Mutating a nanobody against a Cellvibrio RelE/ParE toxin

The target is a type II toxin-antitoxin system RelE/ParE family toxin from Cellvibrio.

Target sequence: MMATFYFTEQAEKDLEAIIDFTVQRWGAAQSHNYIDDLEVLAQILADNPLLGAEREELSQGLRSFPYQSHLLFYVLQKDGITIVRVLHTSVDVVRYF

Starting nanobody, numbered sequentially along the chain: QVQLQESGGGLVQAGGSLRLSCAASGSLASFNYVGWYRQAPGKLRELVAAITNSNIAVYADSVKGRFTISRDNAKNTVYLQMNSLKAEDTAVYYCNALRRGGLSQYSYWGQGTQVTVSS

Folding the sequences together gives this model.
Amino acid sequence: MMATFYFTEQAEKDLEAIIDFTVQRWGAAQSHNYIDDLEVLAQILADNPLLGAEREELSQGLRSFPYQSHLLFYVLQKDGITIVRVLHTSVDVVRYF
Amino acid sequence: QVQLQESGGGLVQAGGSLRLSCAASGSLASFNYVGWYRQAPGKLRELVAAITNSNIAVYADSVKGRFTISRDNAKNTVYLQMNSLKAEDTAVYYCNALRRGGLSQYSYWGQGTQVTVSS
């Protein structure tokens, strides 16, 4: 049985902003590819939760994993992960934790 | 059903290289990702590397900088180039592919290929 991934409400809002930007810059087809790849990556991370780098300096139990121009931030759950933020690599991440 | 066949394993000296291949019986592009896991005696199976249909690759920390995953959709084959091999890399290496279909997810596994790294 495969592990489960969840997105917080804030992570969903982060994604919506990224999708809107991607559609405007590169069109709908690229946006669909972004979503598909993100879901695949989320499944890989849920099944292998220690892949991400530990980010204890930001918050207890937090891990991050790079995806395109963004970082996925997540925490471990009993049978998977919860993705808490999706932030552009250029932002000052301390301000979001 | 989809079949995955690994090849390229064998005995190699520490510091050496091997290239593993995973041939799929169906279209490789139909999988959401394909990857490699390994299992050493007495240990749990662990992810080594995976590559998505859009060629995004992920690696376990223990192999970053030494191993490279790639795919050739025309040949329906995924490769794992393993350089600078260490004794700790000794394991059976399994090809794994995932396909999502509606509400279900399907995971396919090869039979495995032995990699043995000697001192």

Nothing here comes from a measurement; every structure and every effect on binding is a prediction.

Q: The binder's Y33, in CDR1, rests against the target's V40 and I44. What consequence does Y33F have for binding?

A: Predicted binding becomes much weaker, and the mutant has no reliable bound pose. Only a hydroxyl is removed, and the tyrosine's contacts do not explain so large a drop. The starting design stays.

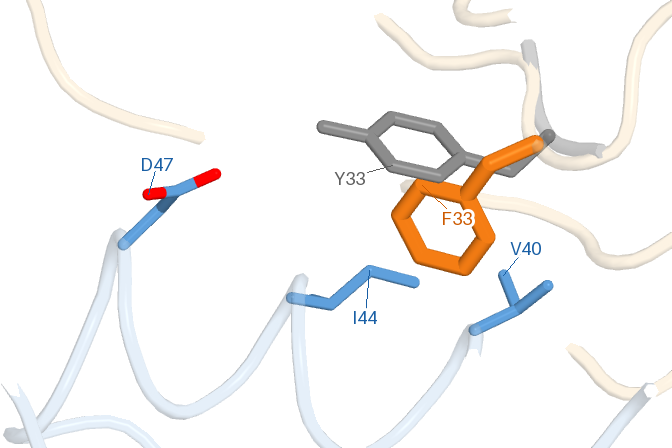
Y33F laid onto the earlier pose near target V40, I44 and D47, with the old side chain gray, the new one orange and target residues blue. These views use one predicted model apiece and draw its polar contacts as dashes; only those that persist from model to model count as bonds in the text.

Q: The binder's A50, in CDR2, just grazes target I44. Say we engineer in A50L. Gain, loss, or no real change?

A: A predicted loss, with no trustworthy placement on the target. There may be too little room for leucine here, and alanine stays.

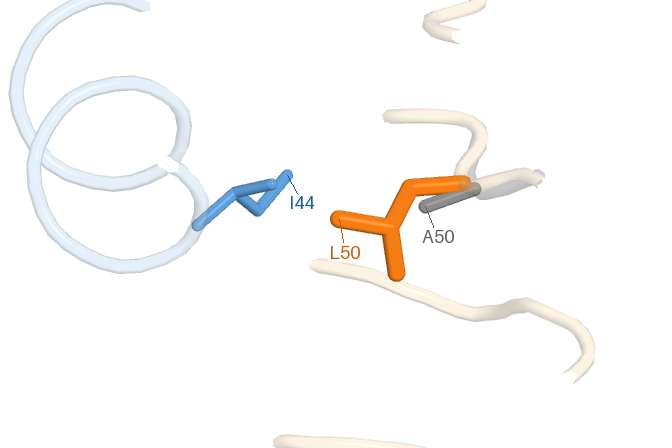
A50L laid onto the earlier pose, beside target I44.

Q: The binder's Y33 lies against target V40 and I44, its CDR2 residue I56 against D37 and Y67, and its CDR3 residue L98 against M2. In which direction does Y33P+I56V+L98Y push binding?

A: Nowhere much in the prediction, so the mutant is set aside. P33 and Y98 keep the old partners, while V56 meets target Y67 and Q68. The binder's T52 and S54 backbone gain hydrogen bonds to target D37, but its Y37 loses one to target N48. These effects may cancel.

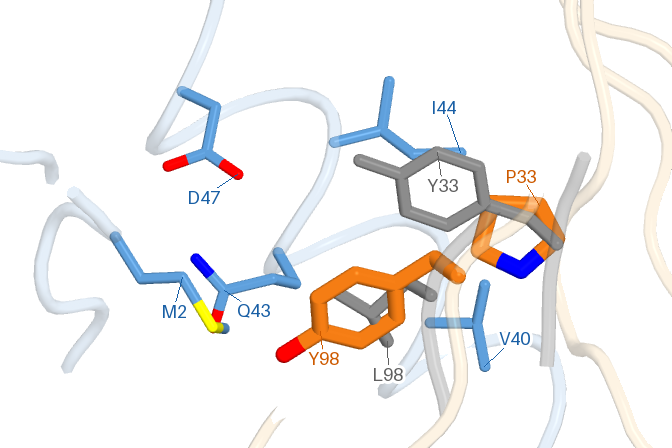
Y33P and L98Y with target M2, V40, Q43, I44 and D47.

Q: Y33G removes the binder side chain that covers target V40 and I44. What does that do to binding?

A: Predicted binding becomes stronger, making this the best design so far. G33 only skims V40, but the binder's T52 gains a hydrogen bond to target D37. In CDR3, L98 shifts from target M2 to Q43, S107 picks up M2, and Q105 loses its hydrogen bond to Q43. Removing the ring may let the loops settle differently against the target helix.

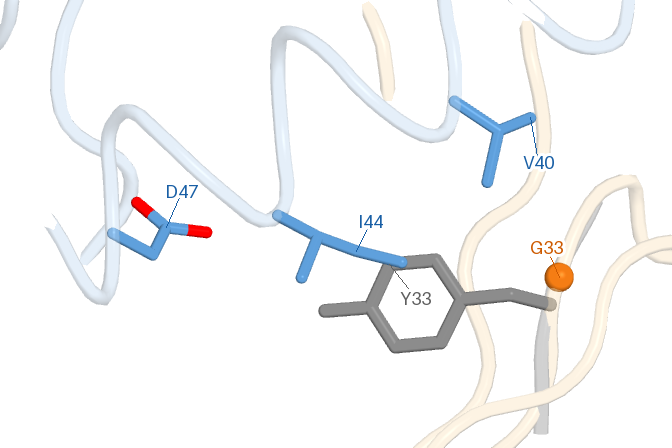
Y33G with target V40, I44 and D47.

Q: The binder's S54, in CDR2, hydrogen-bonds to target D37. Say we add S54N. Gain, loss, or no real change?

A: A predicted gain, and it is carried forward. Asparagine keeps a hydrogen bond to D37 and also nestles against target N33 and D37. The longer polar side chain probably covers more of this polar stretch of helix.

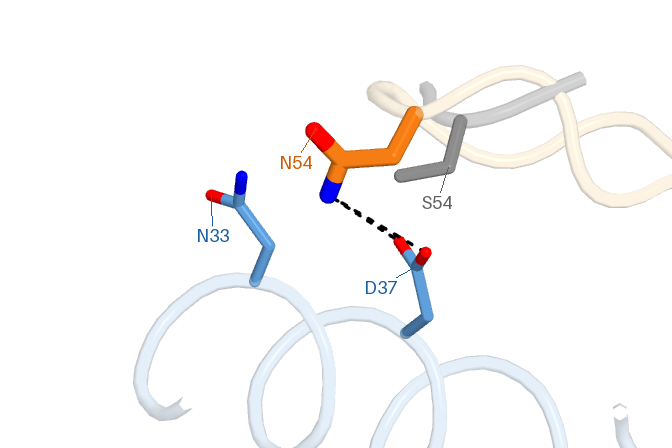
S54N with target N33 and D37.

Q: The binder's I56 now contacts target D37, Y67 and Q68. Which way does I56F push binding?

A: Upward in the prediction, so F56 joins G33 and N54. The ring meets target D37, L41 and Y67, and the binder's L98 regains target M2. A larger nonpolar side chain seems to suit the space between the helix's L41 and the strand's Y67.

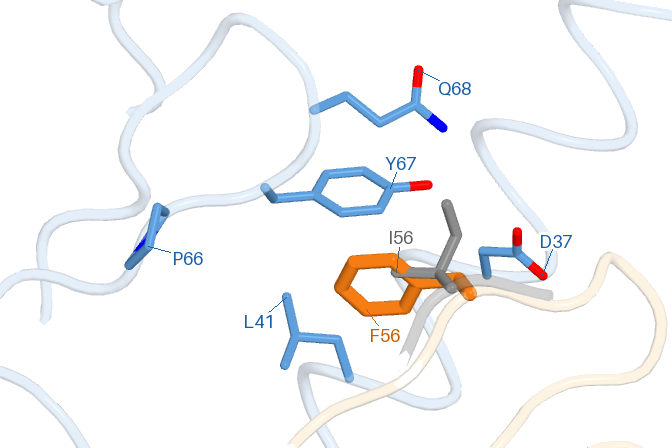
I56F with target D37, L41, P66, Y67 and Q68.

Q: The binder's F56 sits against target D37, L41 and Y67, its V58 touches F65, and its R100, in CDR3, forms a salt bridge with E39. What consequence does F56Y+V58P+R100Q have?

A: Computed binding becomes weaker, and none of these is kept. Y56 retains the ring's partners and P58 meets target L41 and F65, but Q100 only brushes E39 and V40. The lost salt bridge could contribute, though the mutations cannot be separated here.

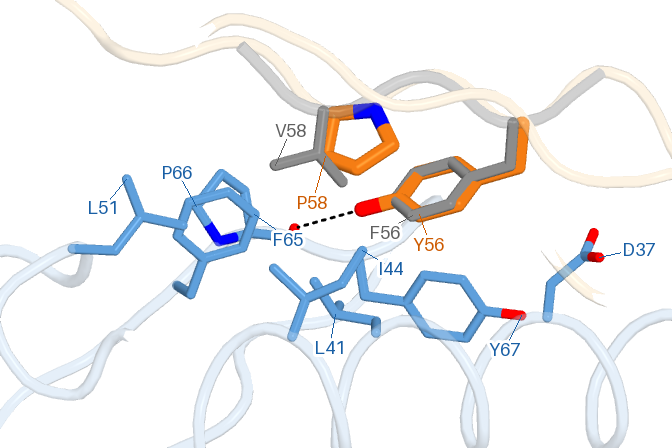
F56Y and V58P among target residues including L41, F65 and Y67.

Q: The binder's V58, in CDR2, leans on target F65. Say we introduce V58E. Gain, loss, or no real change?

A: A large predicted loss, with no dependable pose, so valine stays. Burying a charge against this hydrophobic patch probably strips water from glutamate without offering it a partner.

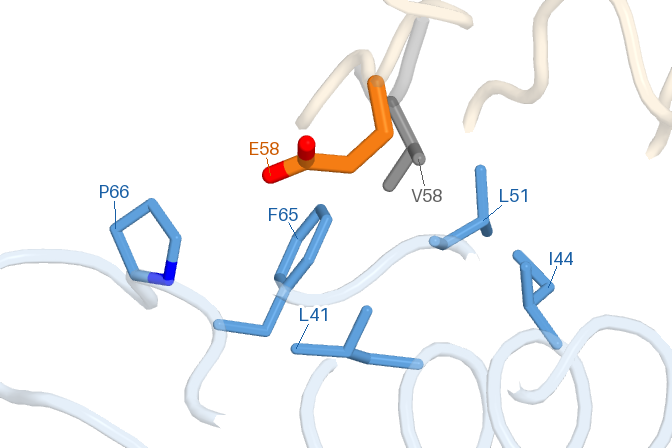
V58E laid onto the earlier pose, near target L41, I44, L51 and F65.

Q: The binder's N55, in CDR2, makes no lasting contact with the target. In which direction does N55D push binding?

A: Nowhere; predicted binding stays put, and N55 remains. Aspartate finds no partner either, which likely explains why the added charge matters little.

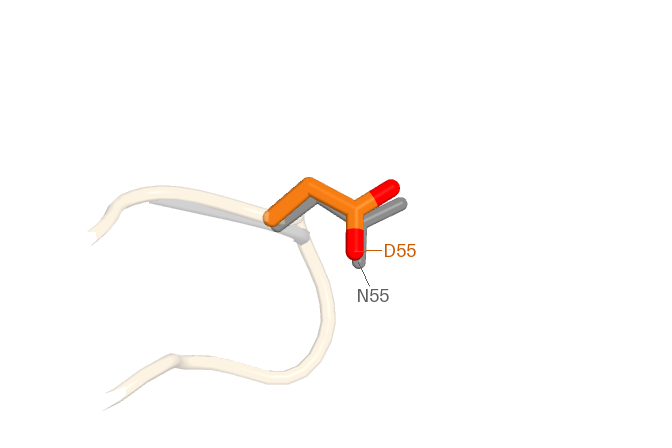
N55D, with no target residue close enough to draw.

Q: The binder's Y106, in CDR3, lightly touches target M2. What consequence does Y106H have?

A: Essentially none is predicted, and the mutant is not adopted. Histidine touches M2 just as lightly, suggesting a peripheral position.

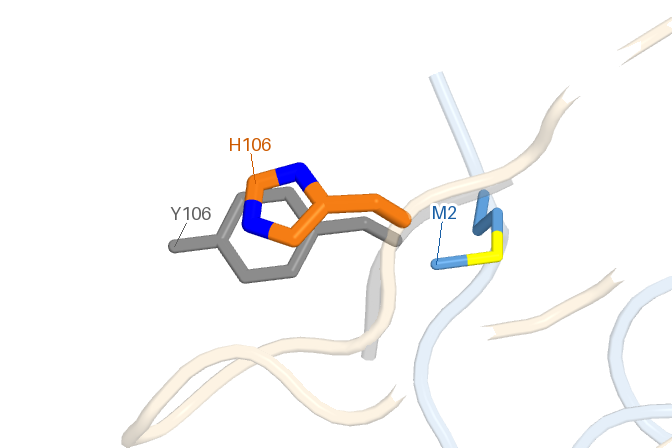
Y106H beside target M2.

Q: Say we put F56H into the binder, changing the ring that lies against target D37, L41 and Y67. Gain, loss, or no real change?

A: A predicted loss, so F56 stays. Histidine holds on to Y67 alone, and the binder's L98 lets go of target M2. The smaller, more polar ring probably fills the site less well.

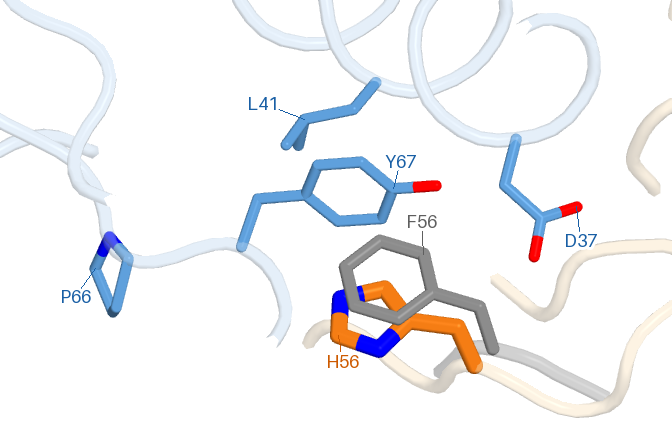
F56H with target D37, L41, P66 and Y67.

Q: The binder's N54 touches target N33 and hydrogen-bonds to D37. Which way does N54P push binding?

A: Sharply downward in the prediction, and N54 is retained. Proline scarcely reaches D37. The binder's N32 and F56 gain contact with target V40 and F65 respectively, while its L98 loses M2. Proline cannot donate a hydrogen bond and restricts the backbone, and either could hurt here.

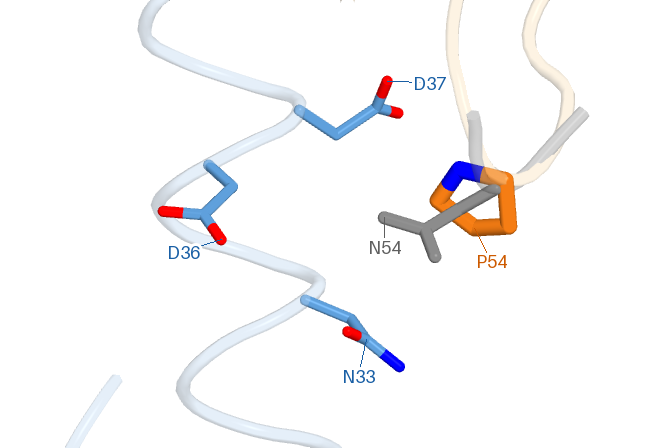
N54P with target N33, D36 and D37.

Q: The binder's Q105, in CDR3, makes only glancing contact with target M2, E39 and Q43. What does Q105H do to binding?

A: Predicted binding is about unchanged, so the best design so far stands. Histidine fits against target M2, F5 and Q43 and hydrogen-bonds to Q43. The contacts do not explain why this richer interface brings no benefit.

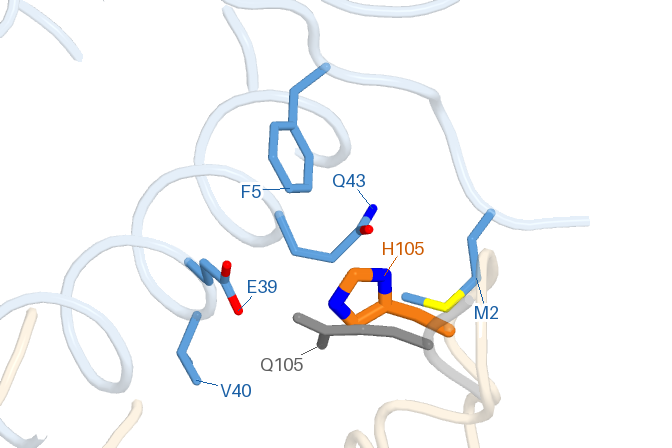
Q105H with target M2, F5, E39, V40 and Q43.

Q: The binder's G33 hardly reaches target V40. Say we engineer in G33K. Gain, loss, or no real change?

A: A large predicted loss, and glycine stays. Lysine lies across target V40 and I44, while the binder's S107 loses target M2. A long, charged side chain likely suits this nonpolar surface poorly and may undo the fit that glycine allows.

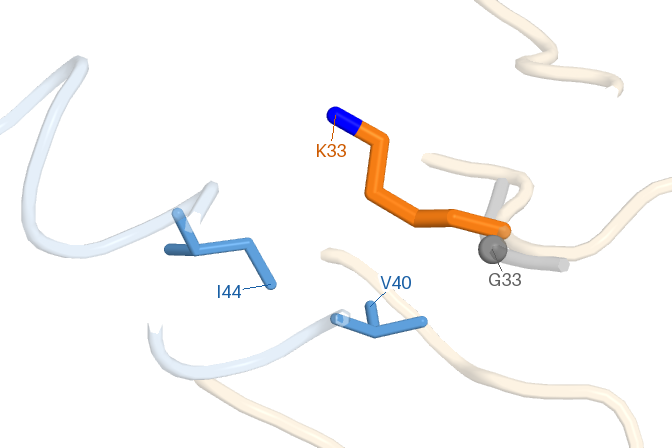
G33K with target V40 and I44.

Q: The binder's A57, in CDR2, has no stable target contact, its Q105 skims M2, E39 and Q43, and its Y106 grazes M2. In which direction does A57L+Q105L+Y106H push binding?

A: Upward, as computed, and all three are carried forward. L105 settles against target E39 and Q43, while L57 still has no steady partner and H106 still grazes M2. Backbone hydrogen bonds form from binder L47 to target N48 and from binder N54 to target D37. The binder's F56 gains target F65, and its L98 loses M2. Y106H alone made little difference, and leucine at 105 may help by covering its partners' carbon stems, but no single mutation can take the credit.

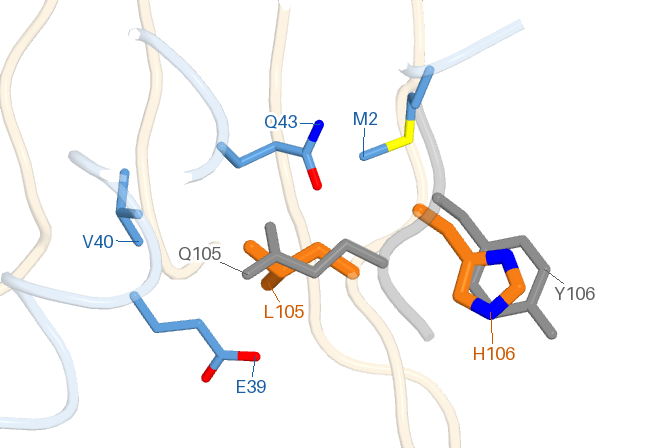
Q105L and Y106H with target M2, E39, V40 and Q43.

Q: The binder's F56 now nestles among target L41, F65 and Y67. What consequence does F56Y have on its own?

A: Predicted binding becomes weaker, so phenylalanine stays. Tyrosine hydrogen-bonds to the backbone of target P66 and trades F65 for D37. The binder's N54 loses its backbone bond to D37, and its V58 loses F65. Accommodating the hydroxyl seems to cost more than the new bond returns.

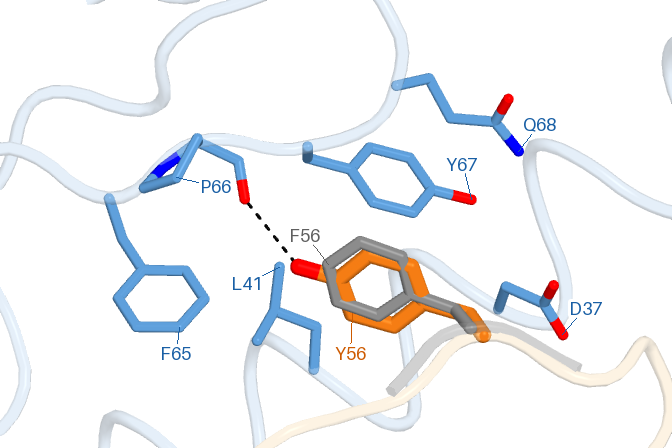
F56Y with target D37, L41, F65, P66 and Y67.

Q: The binder's R100 forms a salt bridge with target E39. Say we introduce R100H. Gain, loss, or no real change?

A: No real change is predicted, and arginine remains. Histidine rests against E39 and hydrogen-bonds to it, so a polar contact can apparently stand in for the charge pair.

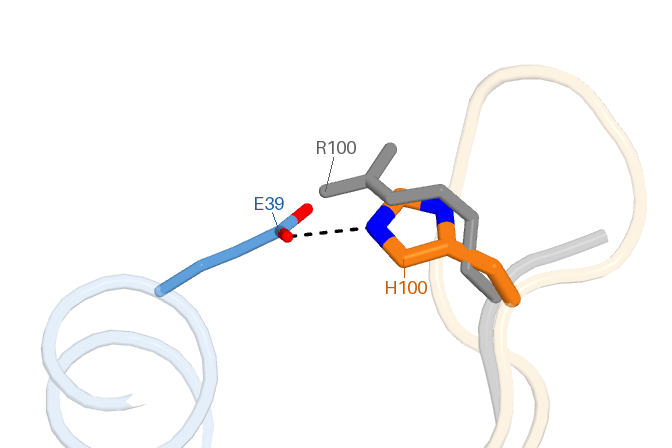
R100H beside target E39.

Q: The binder's N32, in CDR1, brushes target V40, its A50 brushes I44, and its L98 loosely meets M2, V40, Q43 and I44. Which way does N32Y+A50S+L98M push binding?

A: Far downward in the prediction, and the mutant is dropped. Y32 and S50 make only faint contacts, while M98 lies against target Q43. The binder's F56 swaps target F65 for D37, and its L105 gains V40. The hydrogen bonds from binder Y37 to target N48 and from the N54 backbone to target D37 disappear. The binder may be sitting differently, but the cause is not isolated.

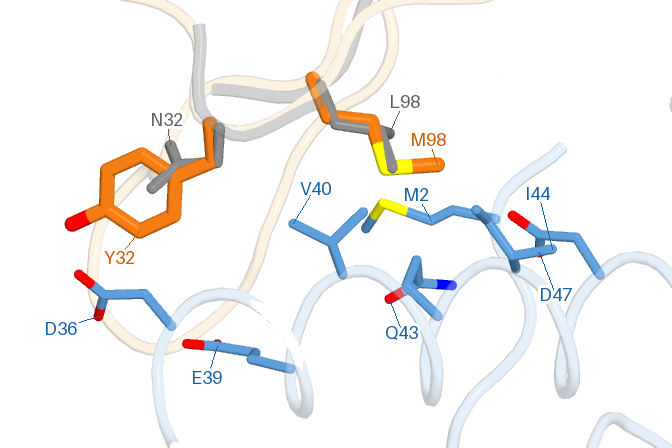
L98M and N32Y with target residues including D36, E39, V40 and Q43.

Q: The binder's N54 touches target N33 and hydrogen-bonds to D37, its F56 meets L41, F65 and Y67, and its L105 covers E39 and Q43. What consequence does N54Y+F56Y+L105I have?

A: Predicted binding becomes much weaker, so the best design so far stands. Y54 hydrogen-bonds to target N33 and keeps the backbone bond to D37, but loses the side-chain one. Y56 again bonds to the backbone of target P66, I105 trades target E39 for M2, and the binder's V58 loses target I44. F56Y is unfavorable alone, and the altered bonding to D37 may add to the cost.

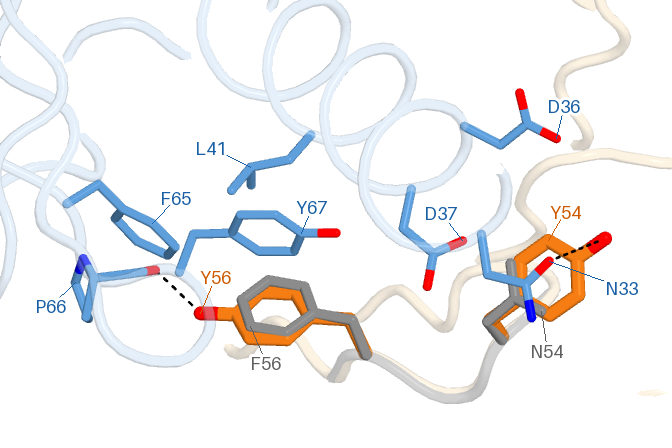
F56Y and N54Y with target residues including N33, D37, F65, P66 and Y67.

The best design overall carries Y33G+S54N+I56F+A57L+Q105L+Y106H. It has a confidently modelled interface and is predicted to bind far better than the starting nanobody.

Final sequence: QVQLQESGGGLVQAGGSLRLSCAASGSLASFNGVGWYRQAPGKLRELVAAITNNNFLVYADSVKGRFTISRDNAKNTVYLQMNSLKAEDTAVYYCNALRRGGLSLHSYWGQGTQVTVSS

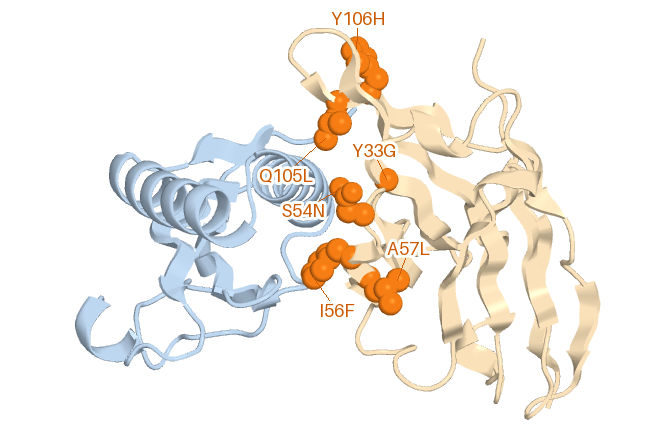
The final complex, with the target pale blue, the binder pale orange and side chains that differ from the start as orange spheres.

The predictions favor a binder whose CDR2 offers polar groups to the target's helix and nonpolar ones to the patch beside it. The binder's T52 and N54 hydrogen-bond to target D37. Phenylalanine at binder position 56 fits against target L41, F65 and Y67, doing better than isoleucine, histidine or tyrosine, and the small hydrophobic V58 covers target I44 and F65. At binder position 33, glycine is the best option tried.

Around this core, framework residues Y37 and L47 hydrogen-bond to target N48. In CDR3, either arginine or histidine at 100 can partner target E39, while L105 lies along target E39 and Q43 and S107 meets M2. Binder positions 55 and 106 tolerate the substitutions tried.

In the binder, the predictions argue against phenylalanine or lysine at 33, leucine at 50, proline at 54, a polar ring at 56 and a negative charge at 58. They also give little reason to add contacts for their own sake, especially at the expense of the hydrogen bonds to target D37 or the nonpolar fit around target F65.